# Mutating a minibinder against D-aminoacyl-tRNA deacylase

The target is D-aminoacyl-tRNA deacylase: MIALIQRVSQAKVDVKGETIGKIGKGLLVLLGVEKEDNREKADKLAEKVLNYRIFSDENDKMNLNVQQAQGELLIVSQFTLAADTQKGLRPSFSKGASPALANELYEYFIQKCAEKLPVSTGQFAADMQVSLTNDGPVTFWLNV

The starting minibinder is: RFNPAEFIAEVQESIVRYAGRTYRTRAYVDRQGRARYYIPDGTELLIDPASPDNPEIVYRLRQ

Predicted starting complex, target first:
């Protein structure tokens, strides 16, 4: 299971010109679900995202996680992240989960994160425009 | 100088507004897990971390 996280001062998701999710300070999380993923992997990835130290403390060092920084999450499904990159430029989608598994684990991952801090979401399987101000820039690829 | 061996994933098409200019880009994830943005001629859009201007990014995510 894969999370591409970006530190943001703001982010939002628009579907058909309407904003359906919006956050201020926090993380944009692009979630990729793989064929072999399960709820245990979703738990481990949620823990990893929530505890990753990428927010500045009072000494301007990245020592705080998103919870300590009082941030929010915007969680968006991105099927193309769950790809085999061994072939170079274009990922193969052969590692991607079925739509049913992807939706189940996407909703489960959202639920686990929402137990700890405010979460906004996109719409699964929709065409989305995701707008953000990258605070830094700071971006990390996390996987389990 | 775009080198496909340096990347582990592609994020879909992006529009990046930075330093008063707007770029049509493709976003890629490198082996260190960082997002890097390329304009159509294959050159990298360099975002200066010391600049006071944070990049504004729009991803078009199609399912």
């Amino acid at each position: 299971m894969i999370a591409l996280i970006q530190r943001v001062s703001q982010a939002k998701v628009d579907v058909k010109g309407e904003t359906i999710g919006k956050i201020g300070k926090g993380l944009l999380v692009l979630l990729g679900v793989e064929k072999e993923d399960n709820r245990e992997k979703a738990d481990k990835l949620a823990e990893k995202v929530l505890n990753y130290r990428i927010f500045s403390d009072e000494n301007d060092k990245m020592n705080l996680n998103v919870q300590q920084a009082q941030g929010e999450l915007l969680i968006v499904s991105q099927f193309t992240l769950a790809a085999d990159t061994q072939k170079g430029l274009r990922p193969s989608f052969s590692k991607g989960a079925s739509p049913a598994l992807a939706n189940e684990l996407y909703e489960y991952f959202i639920q686990k994160c929402a137990e700890k801090l405010p979460v906004s979401t996109g719409q699964f399987a929709a065409d989305m425009q995701v707008s953000l101000t990258n605070d830094g820039p700071v971006t990390f690829w996390l996987n389990v | 100088r775009f080198n496909p061996a340096e990347f582990i994933a592609e994020v879909q098409e992006s529009i990046v507004r930075y330093a008063g200019r707007t770029y049509r880009t493709r976003a890629y994830v490198d082996r260190q897990g960082r997002a890097r943005y390329y304009i159509p001629d294959g050159t990298e859009l360099l975002i200066d971390p010391a600049s006071p201007d944070n990049p504004e990014i729009v991803y078009r995510l199609r399912q």

All structures and binding effects described here are computed predictions, not experimental measurements.

## Trial 1: I8→N

I8→N is predicted to leave the binder holding the target far less tightly than the parent, meaning the best design so far, here the starting sequence. Binder I8, on the first strand, lies against target W141 and makes a backbone hydrogen bond to target T85. The variant cannot be placed reliably on the target. Polar asparagine is probably a poor substitute for a hydrocarbon beside an indole ring.

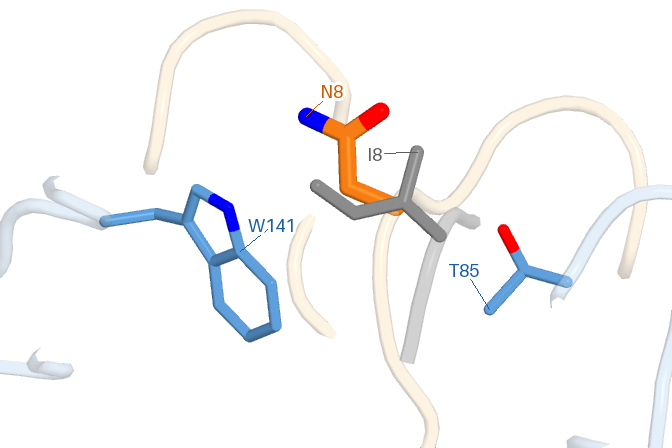
I8→N overlaid on the parent's pose, with the old side chain gray, the new one orange, and target T85 and W141 blue. Only one of the repeated predictions is pictured each time, with dashes for its possible hydrogen bonds; the text counts only contacts that most of the models share.

## Trial 2: R26→E and Y59→F

Together, R26→E and Y59→F make predicted binding much weaker. Binder R26 has no steady target contact, whereas Y59, on the fourth strand, hydrogen-bonds to target Q6, rests against Q6 and L132, and pairs backbones with V130. The variant has no dependable pose. Phenylalanine lacks the hydroxyl for the Q6 bond, a plausible cost, but the charge reversal could also contribute.

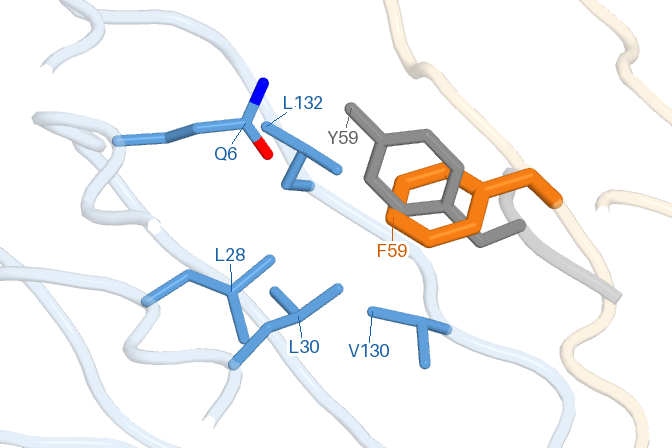
Y59→F among target Q6, L28, L30, V130 and L132.

## Trial 3: P4→W

Placed in the parent, P4→W seems highly unfavorable to modelled binding. Binder P4 sits in the N-terminal loop against target L89, and with tryptophan there the binder's position becomes uncertain. Proline is compact and restricts its backbone, so the loop may need that shape to meet the leucine.

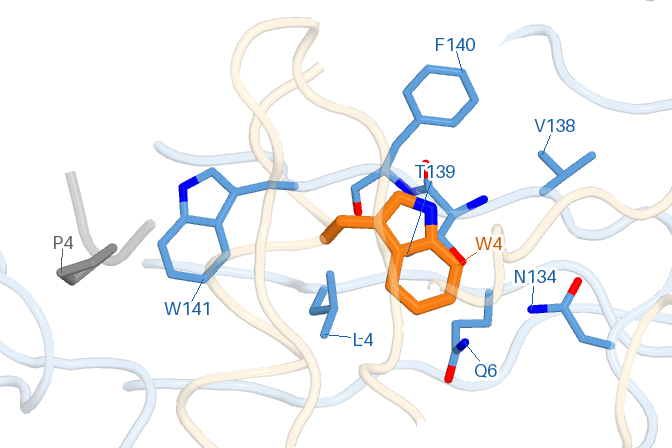
P4→W overlaid on the parent's pose, with target L4, Q6, N134 and V138 through W141.

## Trial 4: R26→D and I47→Q

Relative to the parent, R26→D with I47→Q greatly weakens the predicted association. Binder I47 offers a nonpolar loop contact to target P137, which glutamine would presumably serve less well. No convincing complex emerges, however, and binder R26 has again become acidic, so the two effects cannot be separated.

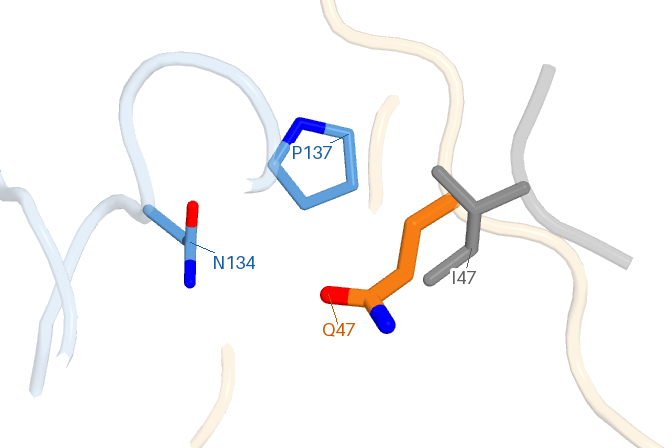
I47→Q beside target N134 and P137.

## Trial 5: I8→M

Against the target, the I8→M variant is predicted to perform far worse than the parent. Methionine keeps the side chain facing target W141 hydrophobic, yet the binder finds no settled placement. Taken with the asparagine result, this suggests that isoleucine's β-branched shape matters, perhaps both for supporting the strand and for fitting the ring.

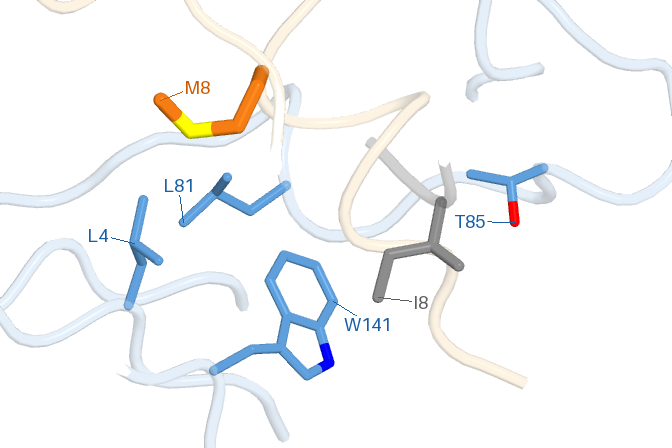
I8→M overlaid on the parent's pose, with target L4, L81, T85 and W141.

## Trial 6: G33→I

G33→I is expected to leave the binder less tightly bound. In the parent, G33 on the third strand forms a main-chain hydrogen bond with target W141; the variant's contacts are unresolved. Glycine lets backbones approach closely and adopts unusual torsion angles, and isoleucine could interfere with either.

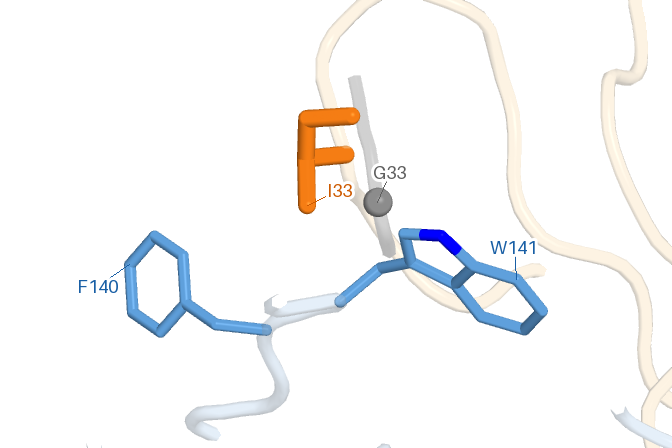
G33→I near target F140 and W141.

## Trial 7: A35→H and P49→H

A35→H and P49→H together make computed binding weaker. Binder A35, on the third strand, sits against target T139, while loop residue P49 only grazes target G136 and P137. The double mutant has no trustworthy pose. An imidazole may crowd the threonine, or losing proline may loosen the loop.

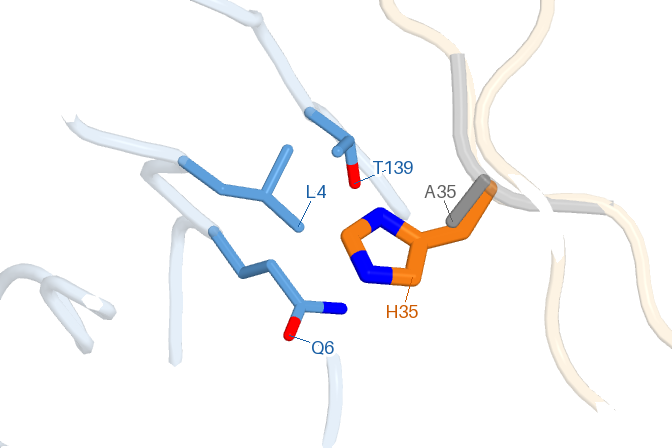
A35→H with target L4, Q6 and T139.

## Trial 8: E56→Y

In the parent, E56→Y appears strongly unfavorable to predicted binding. Binder E56, on the fourth strand, merely brushes target L132 and T133, yet tyrosine leaves the docking uncertain. Such light contacts do not explain so large a loss.

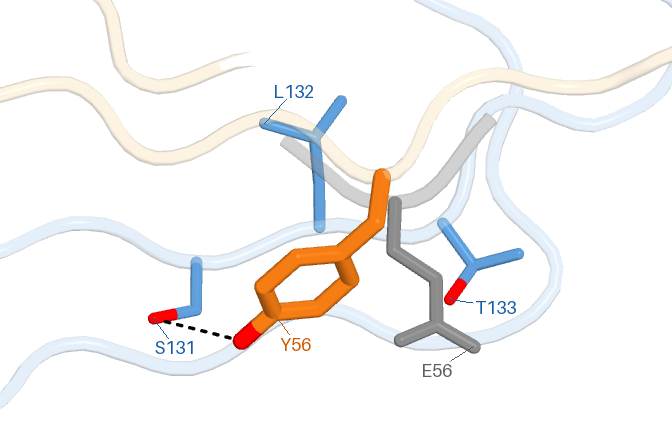
E56→Y alongside target S131, L132 and T133.

## Trial 9: P4→I and E56→M

Compared with the parent, P4→I plus E56→M sharply weakens the modelled association. The mutations replace the proline touching target L89 and the glutamate skimming target L132 and T133, and no clear binding mode remains. Both positions have already fared badly when changed alone, so either could be responsible.

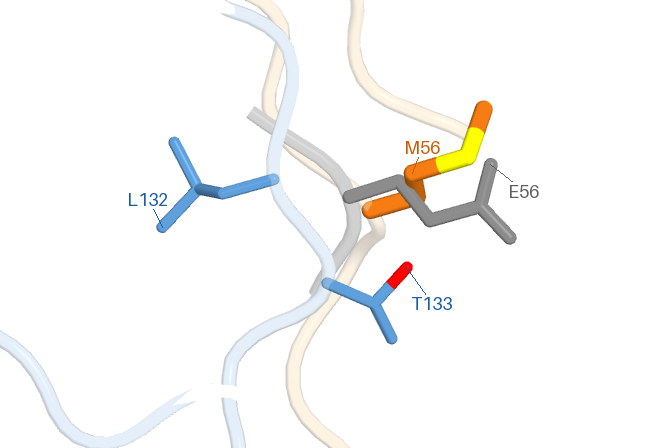
E56→M next to target L132 and T133.

## Trial 10: P4→R

The P4→R variant performs much worse than the parent in predicted binding. A long, charged side chain replaces the ring that meets target L89, and the complex is poorly defined. With aromatic, aliphatic and charged replacements all in losing designs, the likeliest common factor is the missing proline.

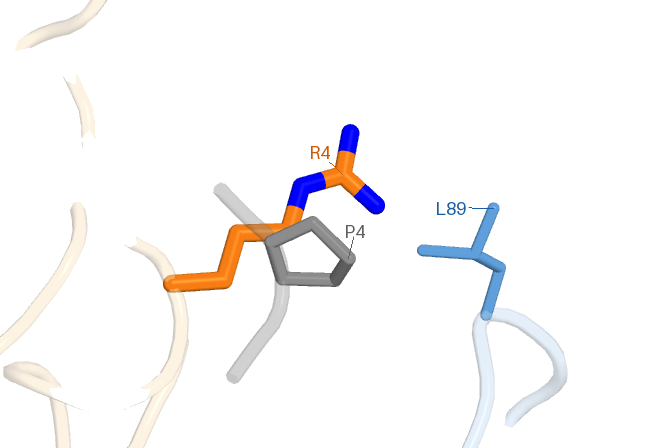
P4→R beside target L89.

## Trial 11: A9→S and V58→W

By prediction, A9→S with V58→W leaves the binder far less tightly attached. In the parent, A9 touches target W141 and V58 touches target S131; the variant cannot be positioned with confidence. Serine adds polarity beside an aromatic ring, while tryptophan replaces a compact, strand-favoring residue, and either might disturb the fit.

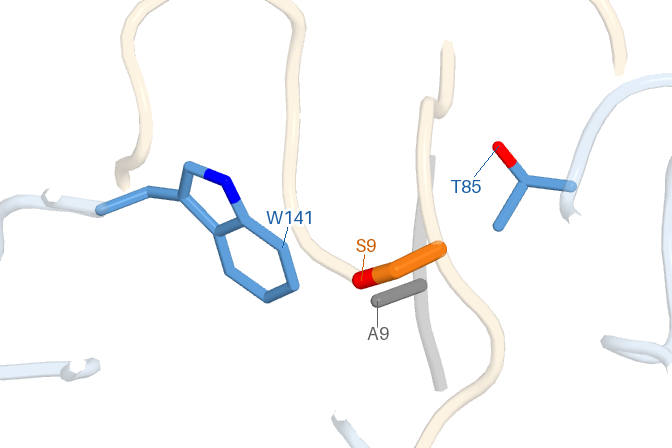
A9→S overlaid on the parent's pose, with target T85 and W141.

## Trial 12: E56→S and R60→L

E56→S combined with R60→L makes modelled binding far weaker. Both binder residues lie on the fourth strand, E56 barely reaching target L132 and T133, and R60 barely reaching target M128 and Q129. The variant's placement is unreliable, and those marginal contacts offer little explanation.

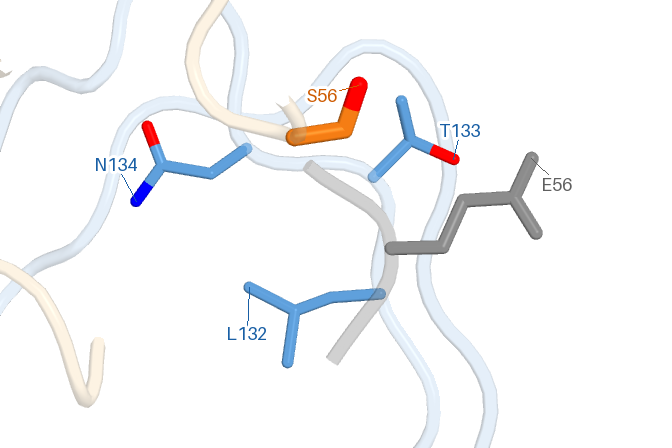
E56→S overlaid on the parent's pose, with target L132, T133 and N134.

## Trial 13: R60→N

On its own, R60→N seems unfavorable to computed binding. The arginine only skims target M128 and Q129, and the asparagine variant yields no firm pose. Since neither this variant nor the one carrying leucine does well, arginine may serve the binder's own structure or charge balance. The starting design remains the parent.

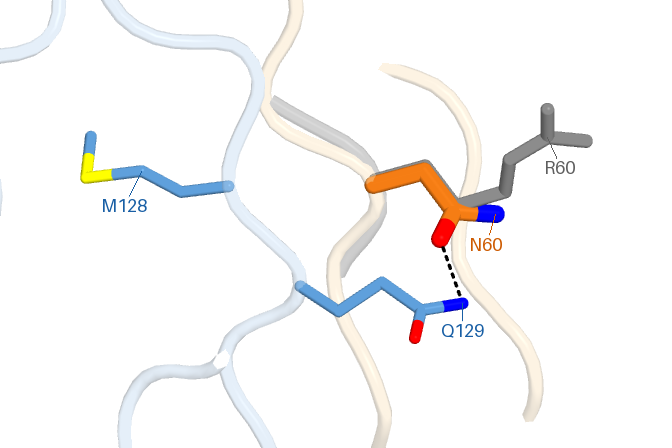
R60→N near target M128 and Q129.

## Trial 14: I15→T and A35→V

Relative to the parent, I15→T with A35→V greatly strengthens the predicted association, and both are carried forward. Binder position 15 has no steady target contact before or after. V35 keeps alanine's packing against target T139, adds a backbone hydrogen bond to it, and reaches target L4.

Elsewhere, binder G33 trades its hydrogen bond with target W141 for one to T139, binder Y59 gains target L28, and binder N54 loses its bond to target G136. Valine plausibly fills a small space that histidine would overfill, although no variant separates its contribution from that of I15→T.

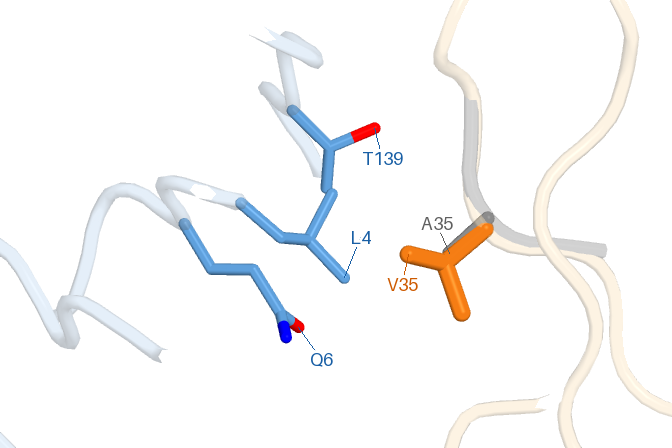
A35→V with target L4, Q6 and T139.

## Trial 15: I57→V

Against the target, the I57→V variant is predicted to outperform the parent, and it takes over that role. Like isoleucine, valine pairs backbones with target L132 and packs against it. The gains lie elsewhere: binder N54 recovers its bond to the target G136 backbone, binder P55 adds a backbone hydrogen bond to target N134, and binder L61 reaches target Q78. Trimming a carbon while keeping the β-branch may let the fourth strand seat more closely.

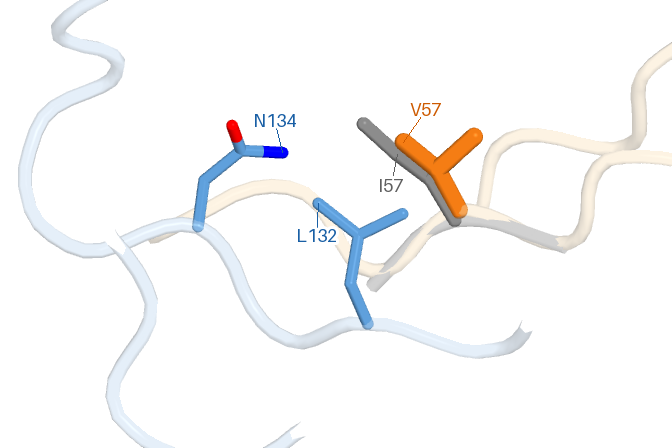
I57→V with target L132 and N134.

## Trial 16: E10→M and Y59→E

E10→M with Y59→E is expected to leave the binder much less tightly bound. In the parent, E10 makes a backbone hydrogen bond to target T80, and Y59 bonds to target Q6 while nestling against Q6, L28 and L132. No reliable complex is found for the variant. Swapping that ring for a charge among leucines looks costly, though E10→M may share the blame.

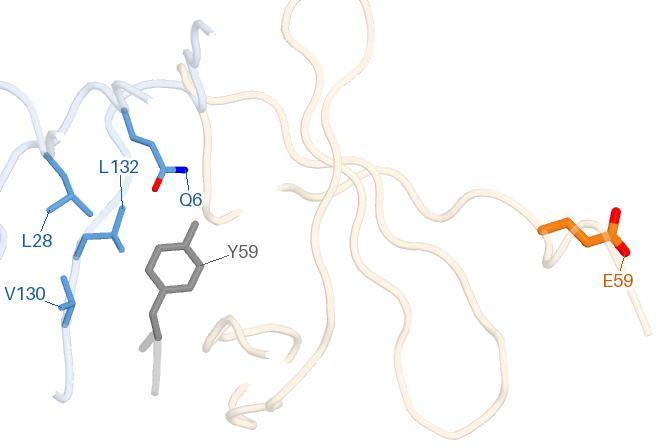
Y59→E overlaid on the parent's pose, with target Q6, L28, V130 and L132.

## Trial 17: A19→R

A19→R makes predicted binding much weaker. Neither residue at this binder loop position contacts the target steadily. Even so, binder N54 loses its bond to target G136, binder L61 leaves target Q78, and binder Q63 loses its backbone bond to target D127. The effect is presumably indirect, perhaps through a shift in the binder's fold.

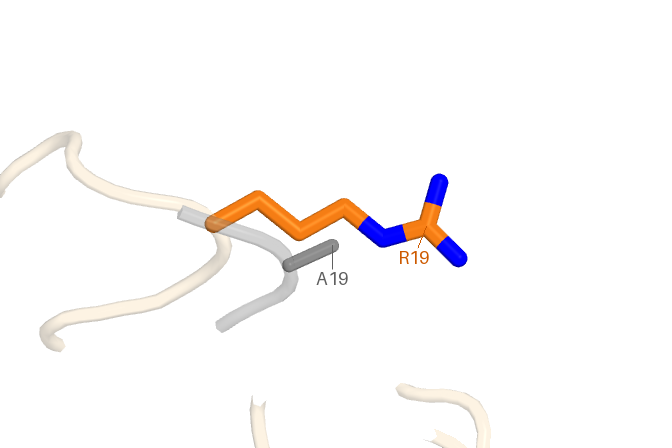
A19→R, with no target residue close enough to draw.

## Trial 18: A9→S

Introduced alone into the current parent, A9→S appears unfavorable to modelled binding. Binder A9 now packs against target L81 and W141. Serine keeps the W141 contact but exchanges the L81 packing for a hydrogen bond to that residue's backbone, while binder G33 loses its bond to target T139. The new bond probably fails to repay the cost of putting a hydroxyl in nonpolar surroundings.

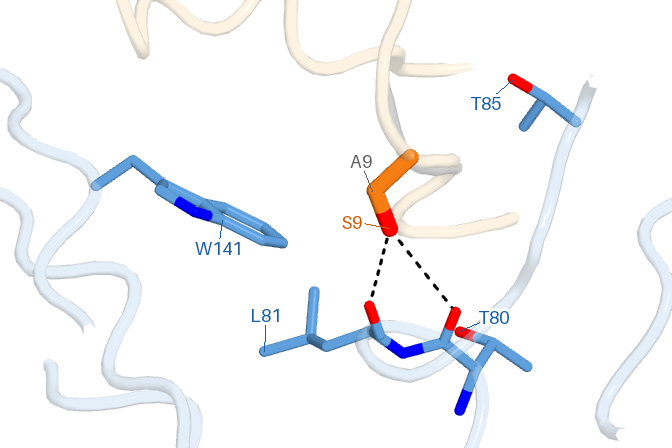
A9→S among target T80, L81, T85 and W141.

## Trial 19: I39→K

Compared with the parent, I39→K strengthens the computed association and is kept. Neither isoleucine nor lysine in this binder loop touches the target steadily, and the only contact change is that binder L61 stops packing against target M128. The contacts do not explain the gain; lysine may simply suit the binder's surface better.

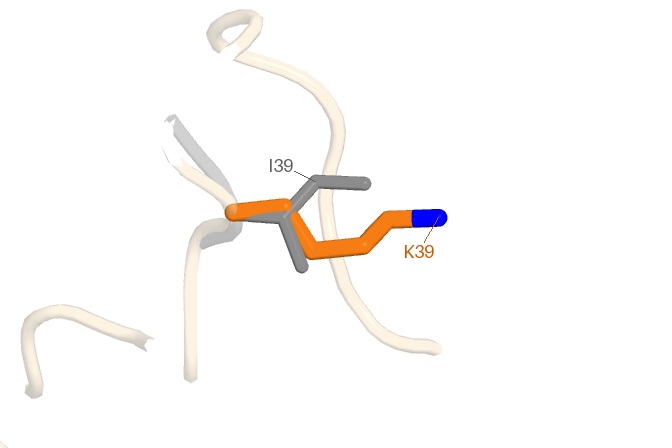
I39→K, with no target residue near enough to show.

## The resulting design

The best design overall carries I15→T, A35→V, I39→K and I57→V, and is predicted to bind far better than the start, with a confidently modelled interface.

Its sequence is: RFNPAEFIAEVQESTVRYAGRTYRTRAYVDRQGRVRYYKPDGTELLIDPASPDNPEVVYRLRQ

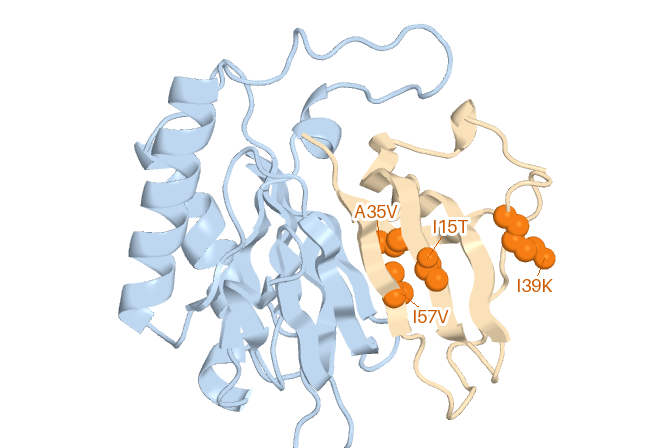
The whole final complex, with the target pale blue, the binder pale orange, and side chains that differ from the start as orange spheres.

## What this target wants from a binder

The predictions favor a binder that pairs backbones with the target's M128 to N134 strand, here through binder P55, V57, Y59 and L61. Valine is preferred to isoleucine at binder position 57, against target L132. Tyrosine suits position 59, offering a ring to target L28, V130 and L132 and a hydroxyl to Q6, although its replacements are tested only alongside other mutations.

They also favor closely fitted nonpolar side chains around target L4, L81, T139 and W141. The binder supplies β-branched I8, small A9, V29 and V35, the last arriving together with T15. Glycine is favored at binder position 33 and, in the starting design, proline at position 4, while binder I47 provides a nonpolar partner for target P137.

The models argue against polar residues at binder positions 8 and 9, flexible methionine at 8, and bulk at 33. They also favor retaining binder A19, E56 and R60, whose replacement is costly despite little or no target contact, and prefer lysine to isoleucine at position 39, so residues outside the main contacts need care too.